The target was a glycoside hydrolase family 81 protein from Mycenaceae, possibly a single domain of it.

Target sequence: MYTNPPTFCPNMRFTIFASALFAAVGLVHAADDRLLFTIPAGDSMDKFTADFTDACTNWQPALDQGLTFVEALVEPGDFSGKNADTEAKIVCSFTDGTTIETFTNDVAASLGATPA

Starting nanobody, numbered sequentially along the chain: QVQLQESGGGLVQPGGSLRLSCAASGSISSLNIVGWYRQPPGKQREWVATIYRAGLTNYADSVKGRFAISRDNAKNTVYLQMNDLKPEDTAVYYCNARIGGAESWGQGTQVTVSS

Backbone model:
Amino acid sequence: MYTNPPTFCPNMRFTIFASALFAAVGLVHAADDRLLFTIPAGDSMDKFTADFTDACTNWQPALDQGLTFVEALVEPGDFSGKNADTEAKIVCSFTDGTTIETFTNDVAASLGATPA
Amino acid sequence: QVQLQESGGGLVQPGGSLRLSCAASGSISSLNIVGWYRQPPGKQREWVATIYRAGLTNYADSVKGRFAISRDNAKNTVYLQMNDLKPEDTAVYYCNARIGGAESWGQGTQVTVSS
Repeated sequence: MYTNPPTFCPNMRFTIFASALFAAVGLVHAADDRLLFTIPAGDSMDKFTADFTDACTNWQPALDQGLTFVEALVEPGDFSGKNADTEAKIVCSFTDGTTIETFTNDVAASLGATPA
Repeated sequence: QVQLQESGGGLVQPGGSLRLSCAASGSISSLNIVGWYRQPPGKQREWVATIYRAGLTNYADSVKGRFAISRDNAKNTVYLQMNDLKPEDTAVYYCNARIGGAESWGQGTQVTVSS
């Protein structure tokens, strides 16, 4: 009997989901909303990940509209798997219960990250 | 943990101005998000304004054009300039900061707008 070891994601993908709400409202998120950014000069990837996640989950313009948090994603590296120390694929998204709205560009700019 | 101390509240007539200060223990340039919130009498705390690490700002609709949030890294302080004050701006004003996933609140400063 084969026991599969736990699958490890080697790219250190950091995802926070409002998993109960995401599943309960039946949202279909099939599109790839990831955008590629250069992290701010002087940031480690760990610091950027923590700050992006915190800014996204507490994005007051979205919360003030009554939107519900869906996803804060930081995947180190570009879409070819290179530049993992300086670039990341990122997502910040919220929902009104029927559609997903992204704030990825706004949250990235708030930290000083720039489109790659 | 960052400690926050508000000051600058007081009694002011309608149409007047006040500047609130939020002094932080530790470097404010390392703070990810700094915000002002207010709790009007008998109401829930509500968001007022936010300044982010890169200097961008966001405001609640009720204060846009009248309030301005700013940061002075050398003094380790965030300010809320409140102009054209109205009786509905009467509240306890709180400073909030987030760093490394941790949240800190000040004790609050009372603003009263009354003739």

All structures were modelled, and every statement about binding is a prediction drawn from those models rather than a measurement.

## Mutant 1: N32→T

Binder N32, in CDR1, lay against target D51 and hydrogen-bonded to its backbone. The change to threonine was predicted to be deleterious. T32 only grazed target D51 and L111, probably because its shorter, branched side chain could not reach as the amide had. The starting design remained the parent sequence.

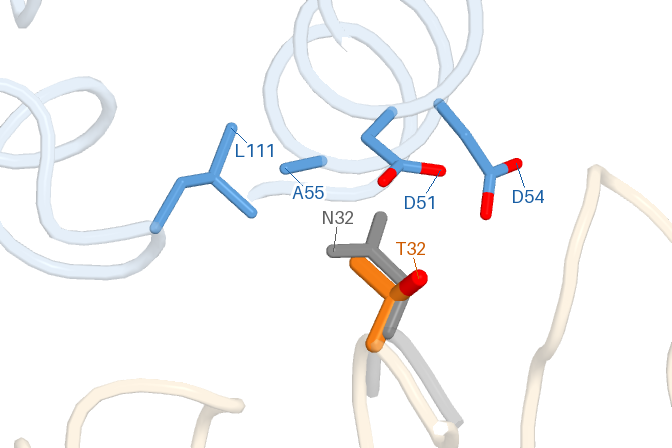
N32→T beside target D51, D54, A55 and L111, with the old side chain gray, the new one orange and target residues blue. These views use one predicted model apiece and draw its polar contacts as dashes; the description keeps to bonds found in a majority of the models.

## Mutant 2: A54→G/N58→K/R98→K

In CDR2, binder A54 made a backbone-to-backbone hydrogen bond with target S110 and touched S110 and L111, while binder N58 rested on target P61. In CDR3, R98 formed a salt bridge with target D54 and contacted target N58. The combination was predicted to be strongly deleterious and was discarded. No reliable complex emerged. Glycine may have loosened CDR2, or lysine may have substituted poorly for arginine, but the effects could not be separated.

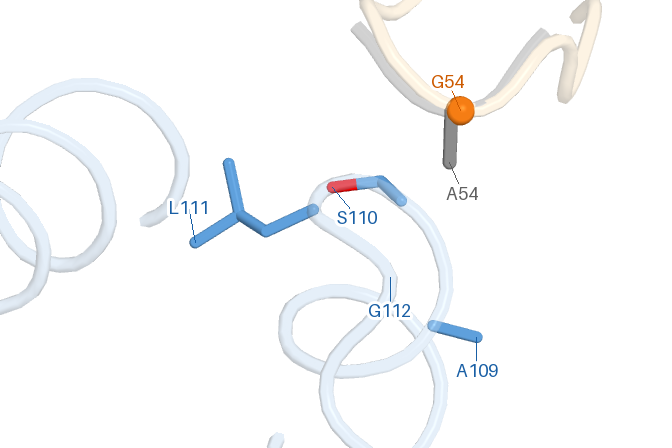
A54→G, overlaid on the parent pose, near target A109, S110, L111 and G112.

## Mutant 3: A54→N/L56→G/R98→I

Alongside A54 and R98, this mutant altered CDR2 residue L56, which lay against target A109 and S110. It too was predicted to be strongly deleterious, with no dependable binding mode. Isoleucine could not form the salt bridge to target D54 and glycine offered no side chain for packing, although neither change was tested alone.

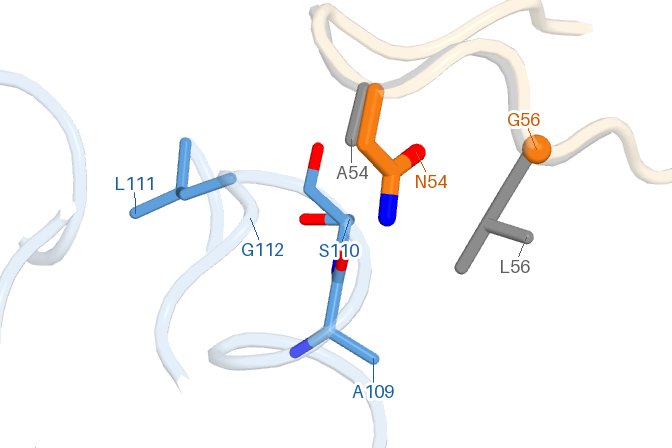
A54→N and L56→G, overlaid on the parent pose, near target A109, S110, L111 and G112.

## Mutant 4: I33→R/N58→W/G100→K

Binder I33 (CDR1) contacted target A55, binder N58 contacted target P61, and G100 (CDR3) brushed target D51. Together, the mutations were predicted to be highly deleterious. The model could not place the nanobody with confidence, perhaps because three larger side chains crowded the interface.

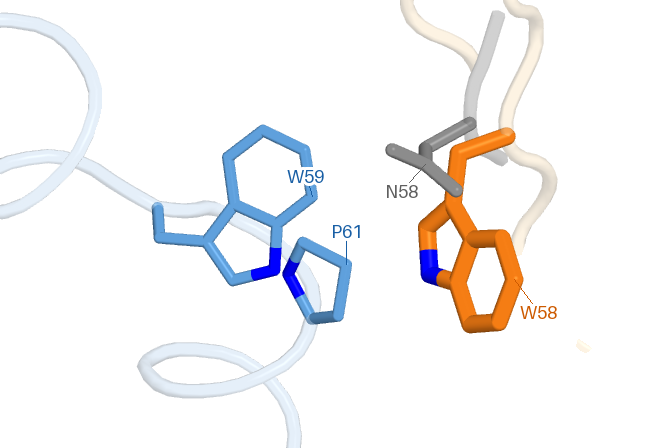
N58→W beside target W59 and P61.

## Mutant 5: A102→K

Binder A102, in CDR3, had no persistent contact with the target. Lysine here was predicted to be strongly deleterious, and the binding mode became uncertain. The contacts did not explain this, though an effect on the shape of CDR3 was possible.

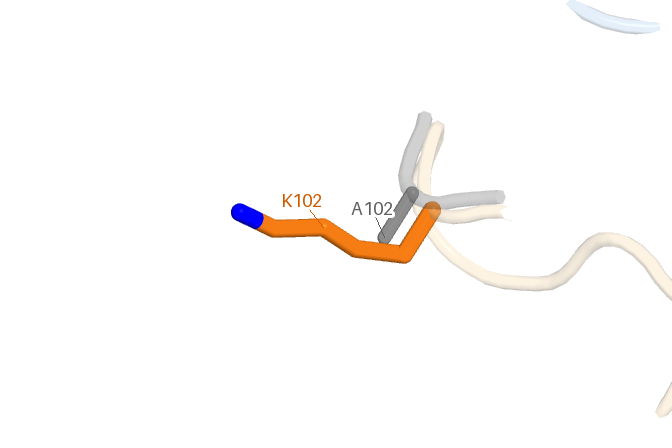
A102→K, with no target residue near enough to be drawn.

## Mutant 6: R53→V

Binder R53, in CDR2, formed salt bridges with target D43, in a loop, and D51, in a helix. It also lay against target L111 and hydrogen-bonded to its backbone, while sitting near the like-charged target K47. Valine was predicted to be highly deleterious. No credible pose remained, suggesting that a short, uncharged side chain could not replace an arginine spanning two carboxylates.

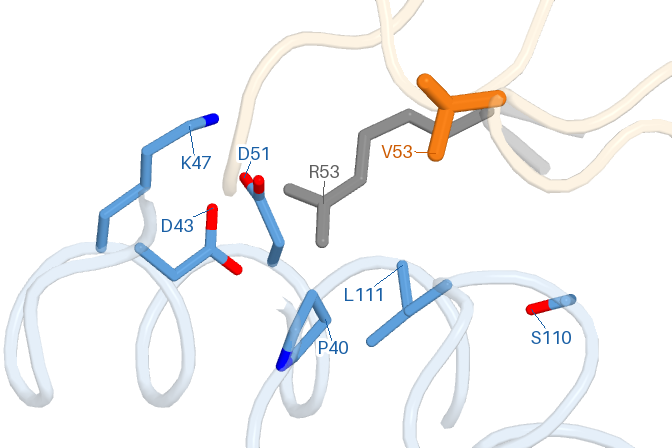
R53→V, overlaid on the parent pose, among target P40, D43, K47, D51, S110 and L111.

## Mutant 7: A54→N

This mutant changed only binder A54, which sat against target S110 and L111 and shared a backbone hydrogen bond with S110. Asparagine was predicted to be strongly deleterious and gave no reliable complex. With the two backbones so close, there was probably little room for a larger, polar group. This mutation alone could have accounted for the outcome of mutant 3.

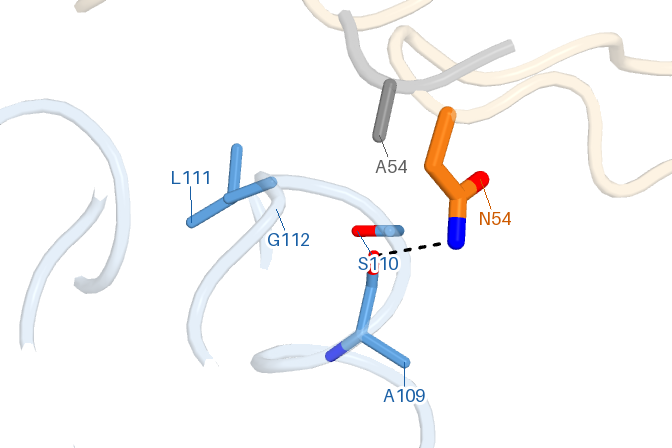
A54→N beside target A109, S110, L111 and G112.

## Mutant 8: I33→T

Binder I33 rested on target A55. Its replacement by the smaller, polar threonine was predicted to be beneficial, and the mutant became the parent sequence. T33 made no lasting target contact, and packing was lost between binder L56 and target S110 and between binder R98 and target N58. The contacts therefore did not explain the gain, though less bulk may have let CDR1 settle better.

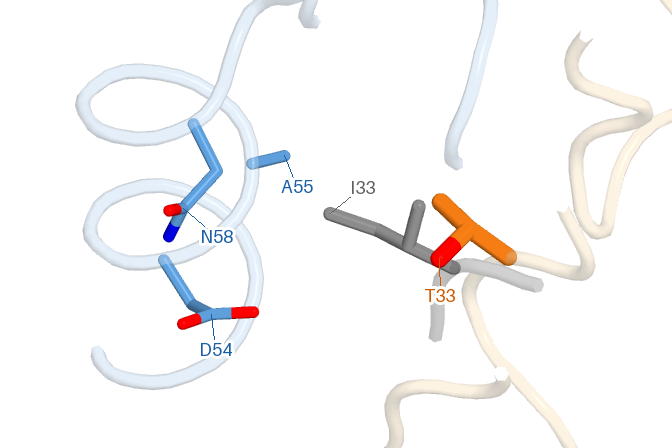
I33→T near target D54, A55 and N58.

## Mutant 9: N32→Q/Y52→V/A54→G

In the new parent sequence, binder N32 hydrogen-bonded to target D51, Y52 (CDR2) lay against target W59 and S110, and A54 kept its backbone bond to S110. The triple mutant was predicted to be highly deleterious and could not be placed reliably. Loss of the broad aromatic ring at 52 was a plausible cause, but the other mutations may have contributed.

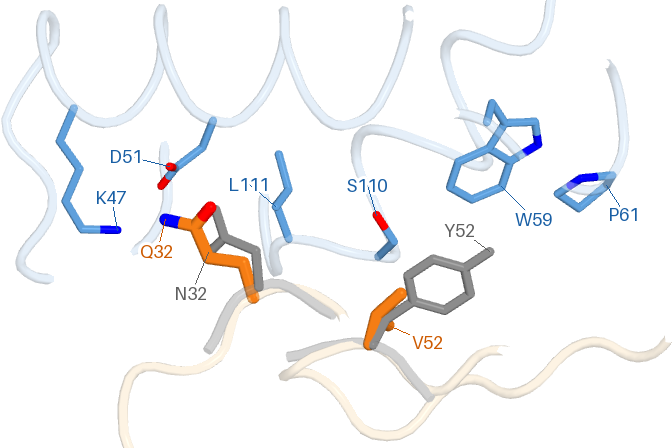
N32→Q and Y52→V, overlaid on the parent pose, with target K47, D51, W59, P61, S110 and L111.

## Mutant 10: N32→T

Binder N32, hydrogen-bonded to target D51, was again changed to threonine, now alongside T33. In this background the mutation was predicted to be strongly deleterious, a larger penalty than before. No dependable pose was found, again suggesting that D51 needed the reach of the asparagine amide.

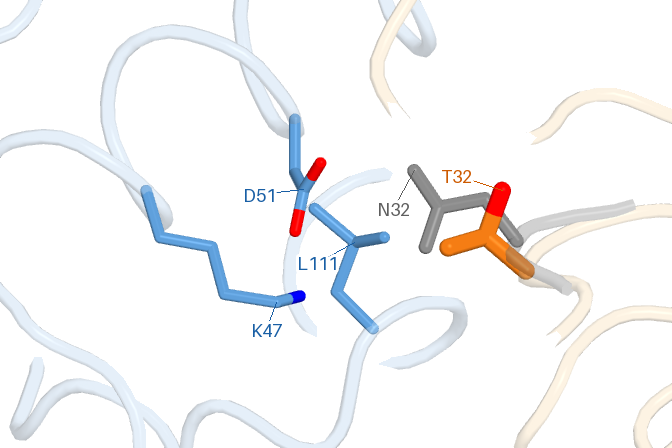
N32→T, overlaid on the parent pose, near target K47, D51 and L111.

## Mutant 11: N58→I

Binder N58 rested on target P61. Isoleucine in its place was predicted to be strongly deleterious. I58 touched target Q60 and P61, and binder R53 gained a backbone hydrogen bond with target S110. However, framework residue Y37 lost its hydrogen bond and packing with target Q60, and framework W47 lost contact with P61. The branched side chain apparently displaced more valuable framework contacts.

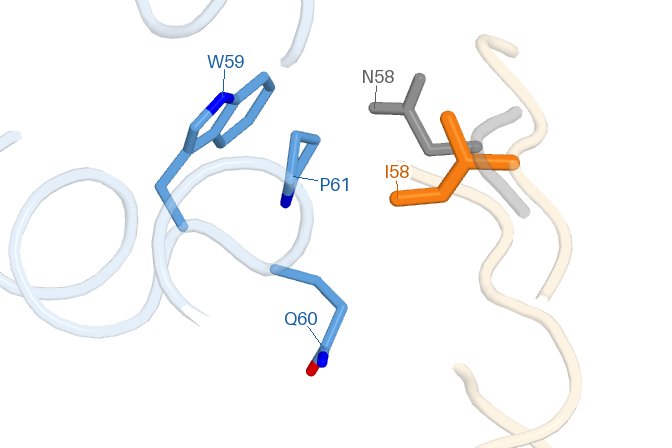
N58→I beside target W59, Q60 and P61.

## Mutant 12: R53→G

Binder R53 still bridged target D43 and D51 and contacted L111. Removing its side chain was predicted to be highly deleterious. As with valine, the pose became uncertain, consistent with the arginine acting as an anchor.

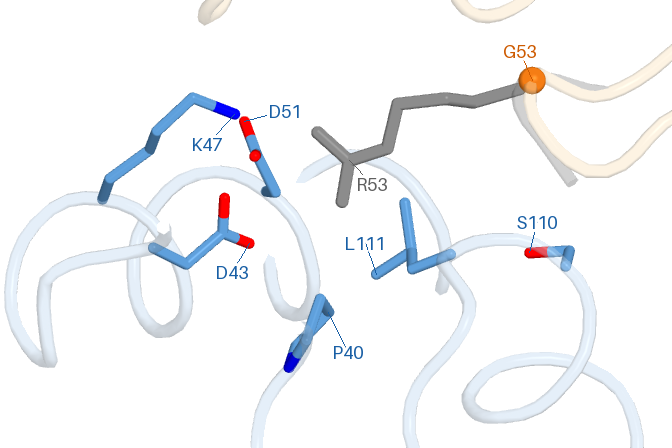
R53→G, overlaid on the parent pose, among target P40, D43, K47, D51, S110 and L111.

## Mutant 13: R53→G/L56→F/R98→I

Binder R53 paired with target D43 and D51, L56 touched target A109, and R98 paired with target D54. This set was predicted to be strongly deleterious and yielded no credible complex. It removed the basic partners of all three aspartates. Since R53→G had been similarly damaging alone, little could be inferred about the other two mutations.

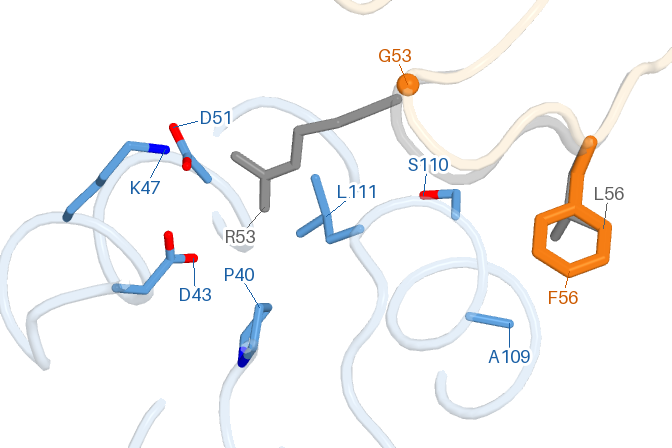
R53→G and L56→F, overlaid on the parent pose, with target P40, D43, K47, D51, A109, S110 and L111.

## Mutant 14: I99→D

Binder I99, in CDR3, made no consistent target contact. Aspartate was predicted to be beneficial, and it joined T33 in the parent sequence. Binder R98 regained its packing on target N58, although D99 itself lay near the like-charged target D51. That proximity should have been unfavorable, so the gain may have come indirectly, through better positioning of CDR3.

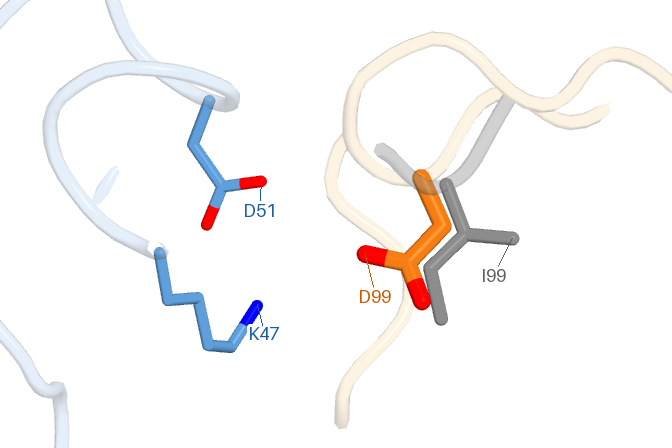
I99→D near target K47 and D51.

## Mutant 15: R53→H

Histidine replaced binder R53, the salt-bridge partner of target D43 and D51. The mutation was predicted to be highly deleterious. H53 made only glancing contact with target S110 and L111, both salt bridges disappeared, and binder R98 slipped off target N58. Histidine, shorter and mostly uncharged, probably lacked the same reach and charge as valine and glycine had.

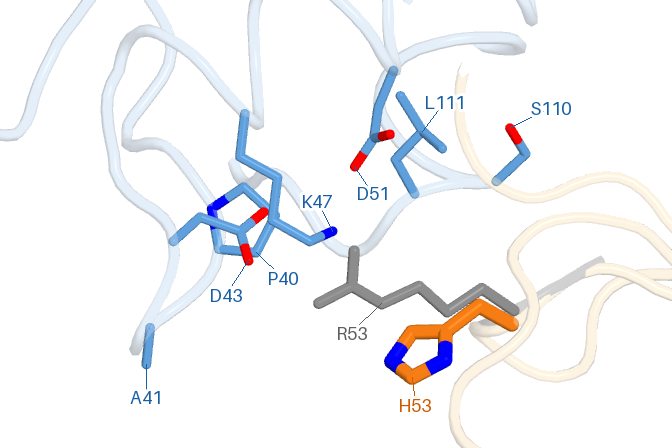
R53→H among target P40, A41, D43, K47, D51, S110 and L111.

## Mutant 16: N58→I

Binder N58, still against target P61, was changed to isoleucine in the D99 background. This was predicted to be deleterious, though less so than in mutant 11. I58 again touched target Q60 and P61, and binder R53 gained the backbone bond to target S110. Binder N32 shifted its hydrogen bond to the backbone of target D51. Binder Y37 once more lost both interactions with Q60, the likeliest source of the penalty.

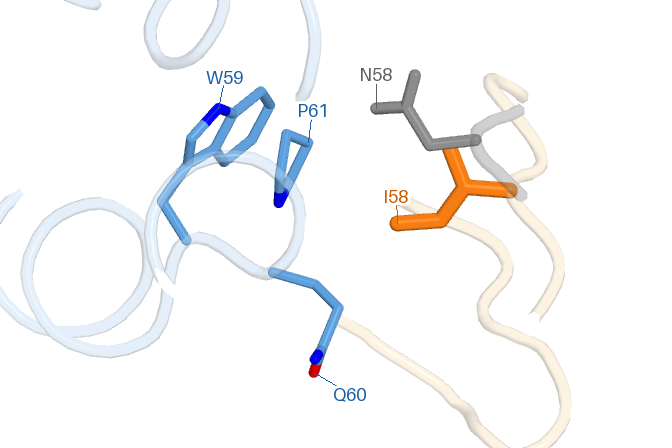
N58→I beside target W59, Q60 and P61.

## Mutant 17: N32→D/L56→D/G100→P

Binder N32 hydrogen-bonded to target D51 and lay against D51 and L111, L56 touched target A109, and the backbone of G100 hydrogen-bonded to D51. The three mutations were predicted to be strongly deleterious, leaving no reliable pose. Any could have contributed: D32 would face another carboxylate, D56 would put charge on a nonpolar contact, and proline has no backbone NH to donate.

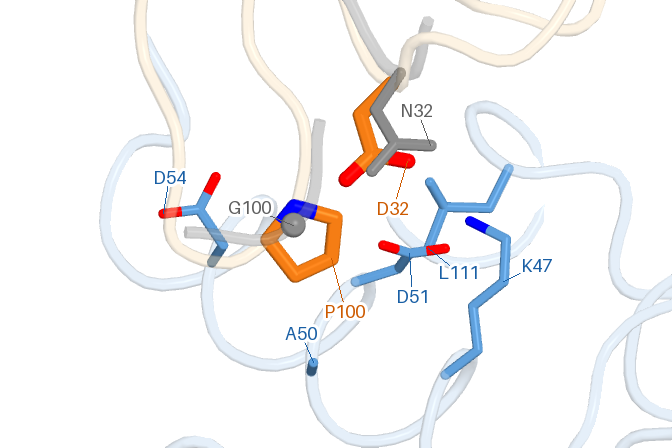
N32→D and G100→P, overlaid on the parent pose, with target K47, A50, D51, D54 and L111.

## Mutant 18: T33→S/L56→I/N58→A

Binder T33 had no stable target contact, L56 touched target A109, and binder N58 rested on target P61. The combination was predicted to be beneficial, and all three mutations entered the parent sequence. S33 stayed clear of the target, I56 kept the A109 contact, and A58 only brushed P61. Binder R53 gained the backbone bond to target S110, this time without Y37 losing target Q60. Less bulk at 58 may have allowed both, but no single mutation could be credited.

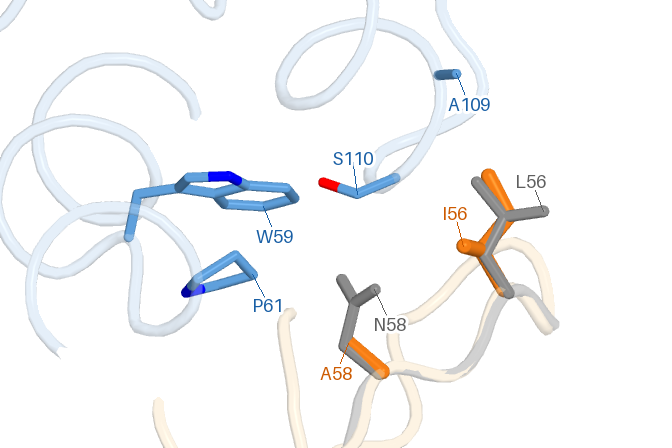
L56→I and N58→A near target W59, P61, A109 and S110.

## Mutant 19: A58→V

Binder A58 made only light contact with target P61. Valine was predicted to be deleterious and was not retained. V58 packed more fully on P61, so the contacts alone did not explain the decline. As with isoleucine, a β-branched side chain seemed to fit this position poorly.

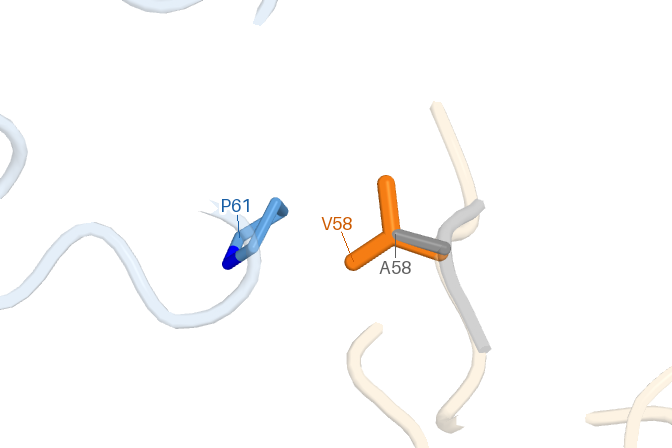
A58→V beside target P61.

## Overall design and target preferences

The best design was mutant 18, which carried I33→S/L56→I/N58→A/I99→D relative to the start. It was predicted to bind far better than the starting nanobody, with a confidently modelled interface.

Final sequence: QVQLQESGGGLVQPGGSLRLSCAASGSISSLNSVGWYRQPPGKQREWVATIYRAGITAYADSVKGRFAISRDNAKNTVYLQMNDLKPEDTAVYYCNARDGGAESWGQGTQVTVSS

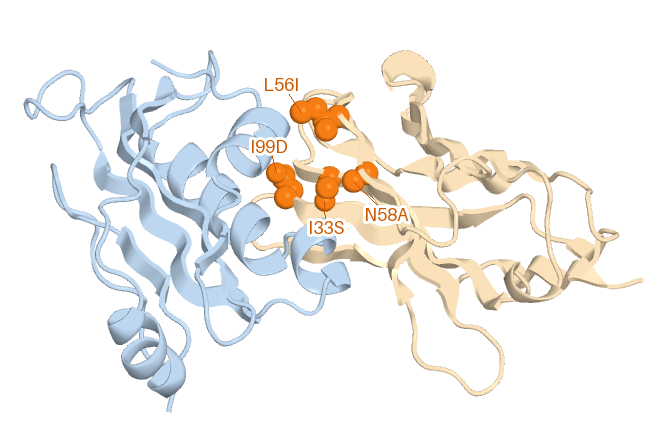
The whole final complex, with the target pale blue, the binder pale orange and side chains that differ from the start as orange spheres.

The predictions favored a binder that met the target's acidic patch with long basic side chains and hydrogen-bond donors. Arginine at 53, bridging target D43 and D51, was the best-supported requirement. Asparagine at 32 and the backbone of G100 also engaged D51. Binder R98 paired with target D54, although it was never mutated alone.

Along target A109 to L111, the models favored a small alanine at 54, allowing backbone bonding to S110, and an aliphatic residue at 56. Aromatic binder residues covered the rest of the site: Y52 on target W59 and S110, Y37 on Q60, and W47 on Q60, P61 and D64. The favored designs had a small polar residue at 33 and aspartate at 99, for reasons the contacts left unclear.

The predictions argued against shortening or neutralizing R53, and against threonine at 32, asparagine at 54 and lysine at 102. At binder position 58 they favored asparagine or alanine over branched hydrophobic side chains, whose extra packing did not improve predicted binding and, with isoleucine, cost the Y37 contact with target Q60.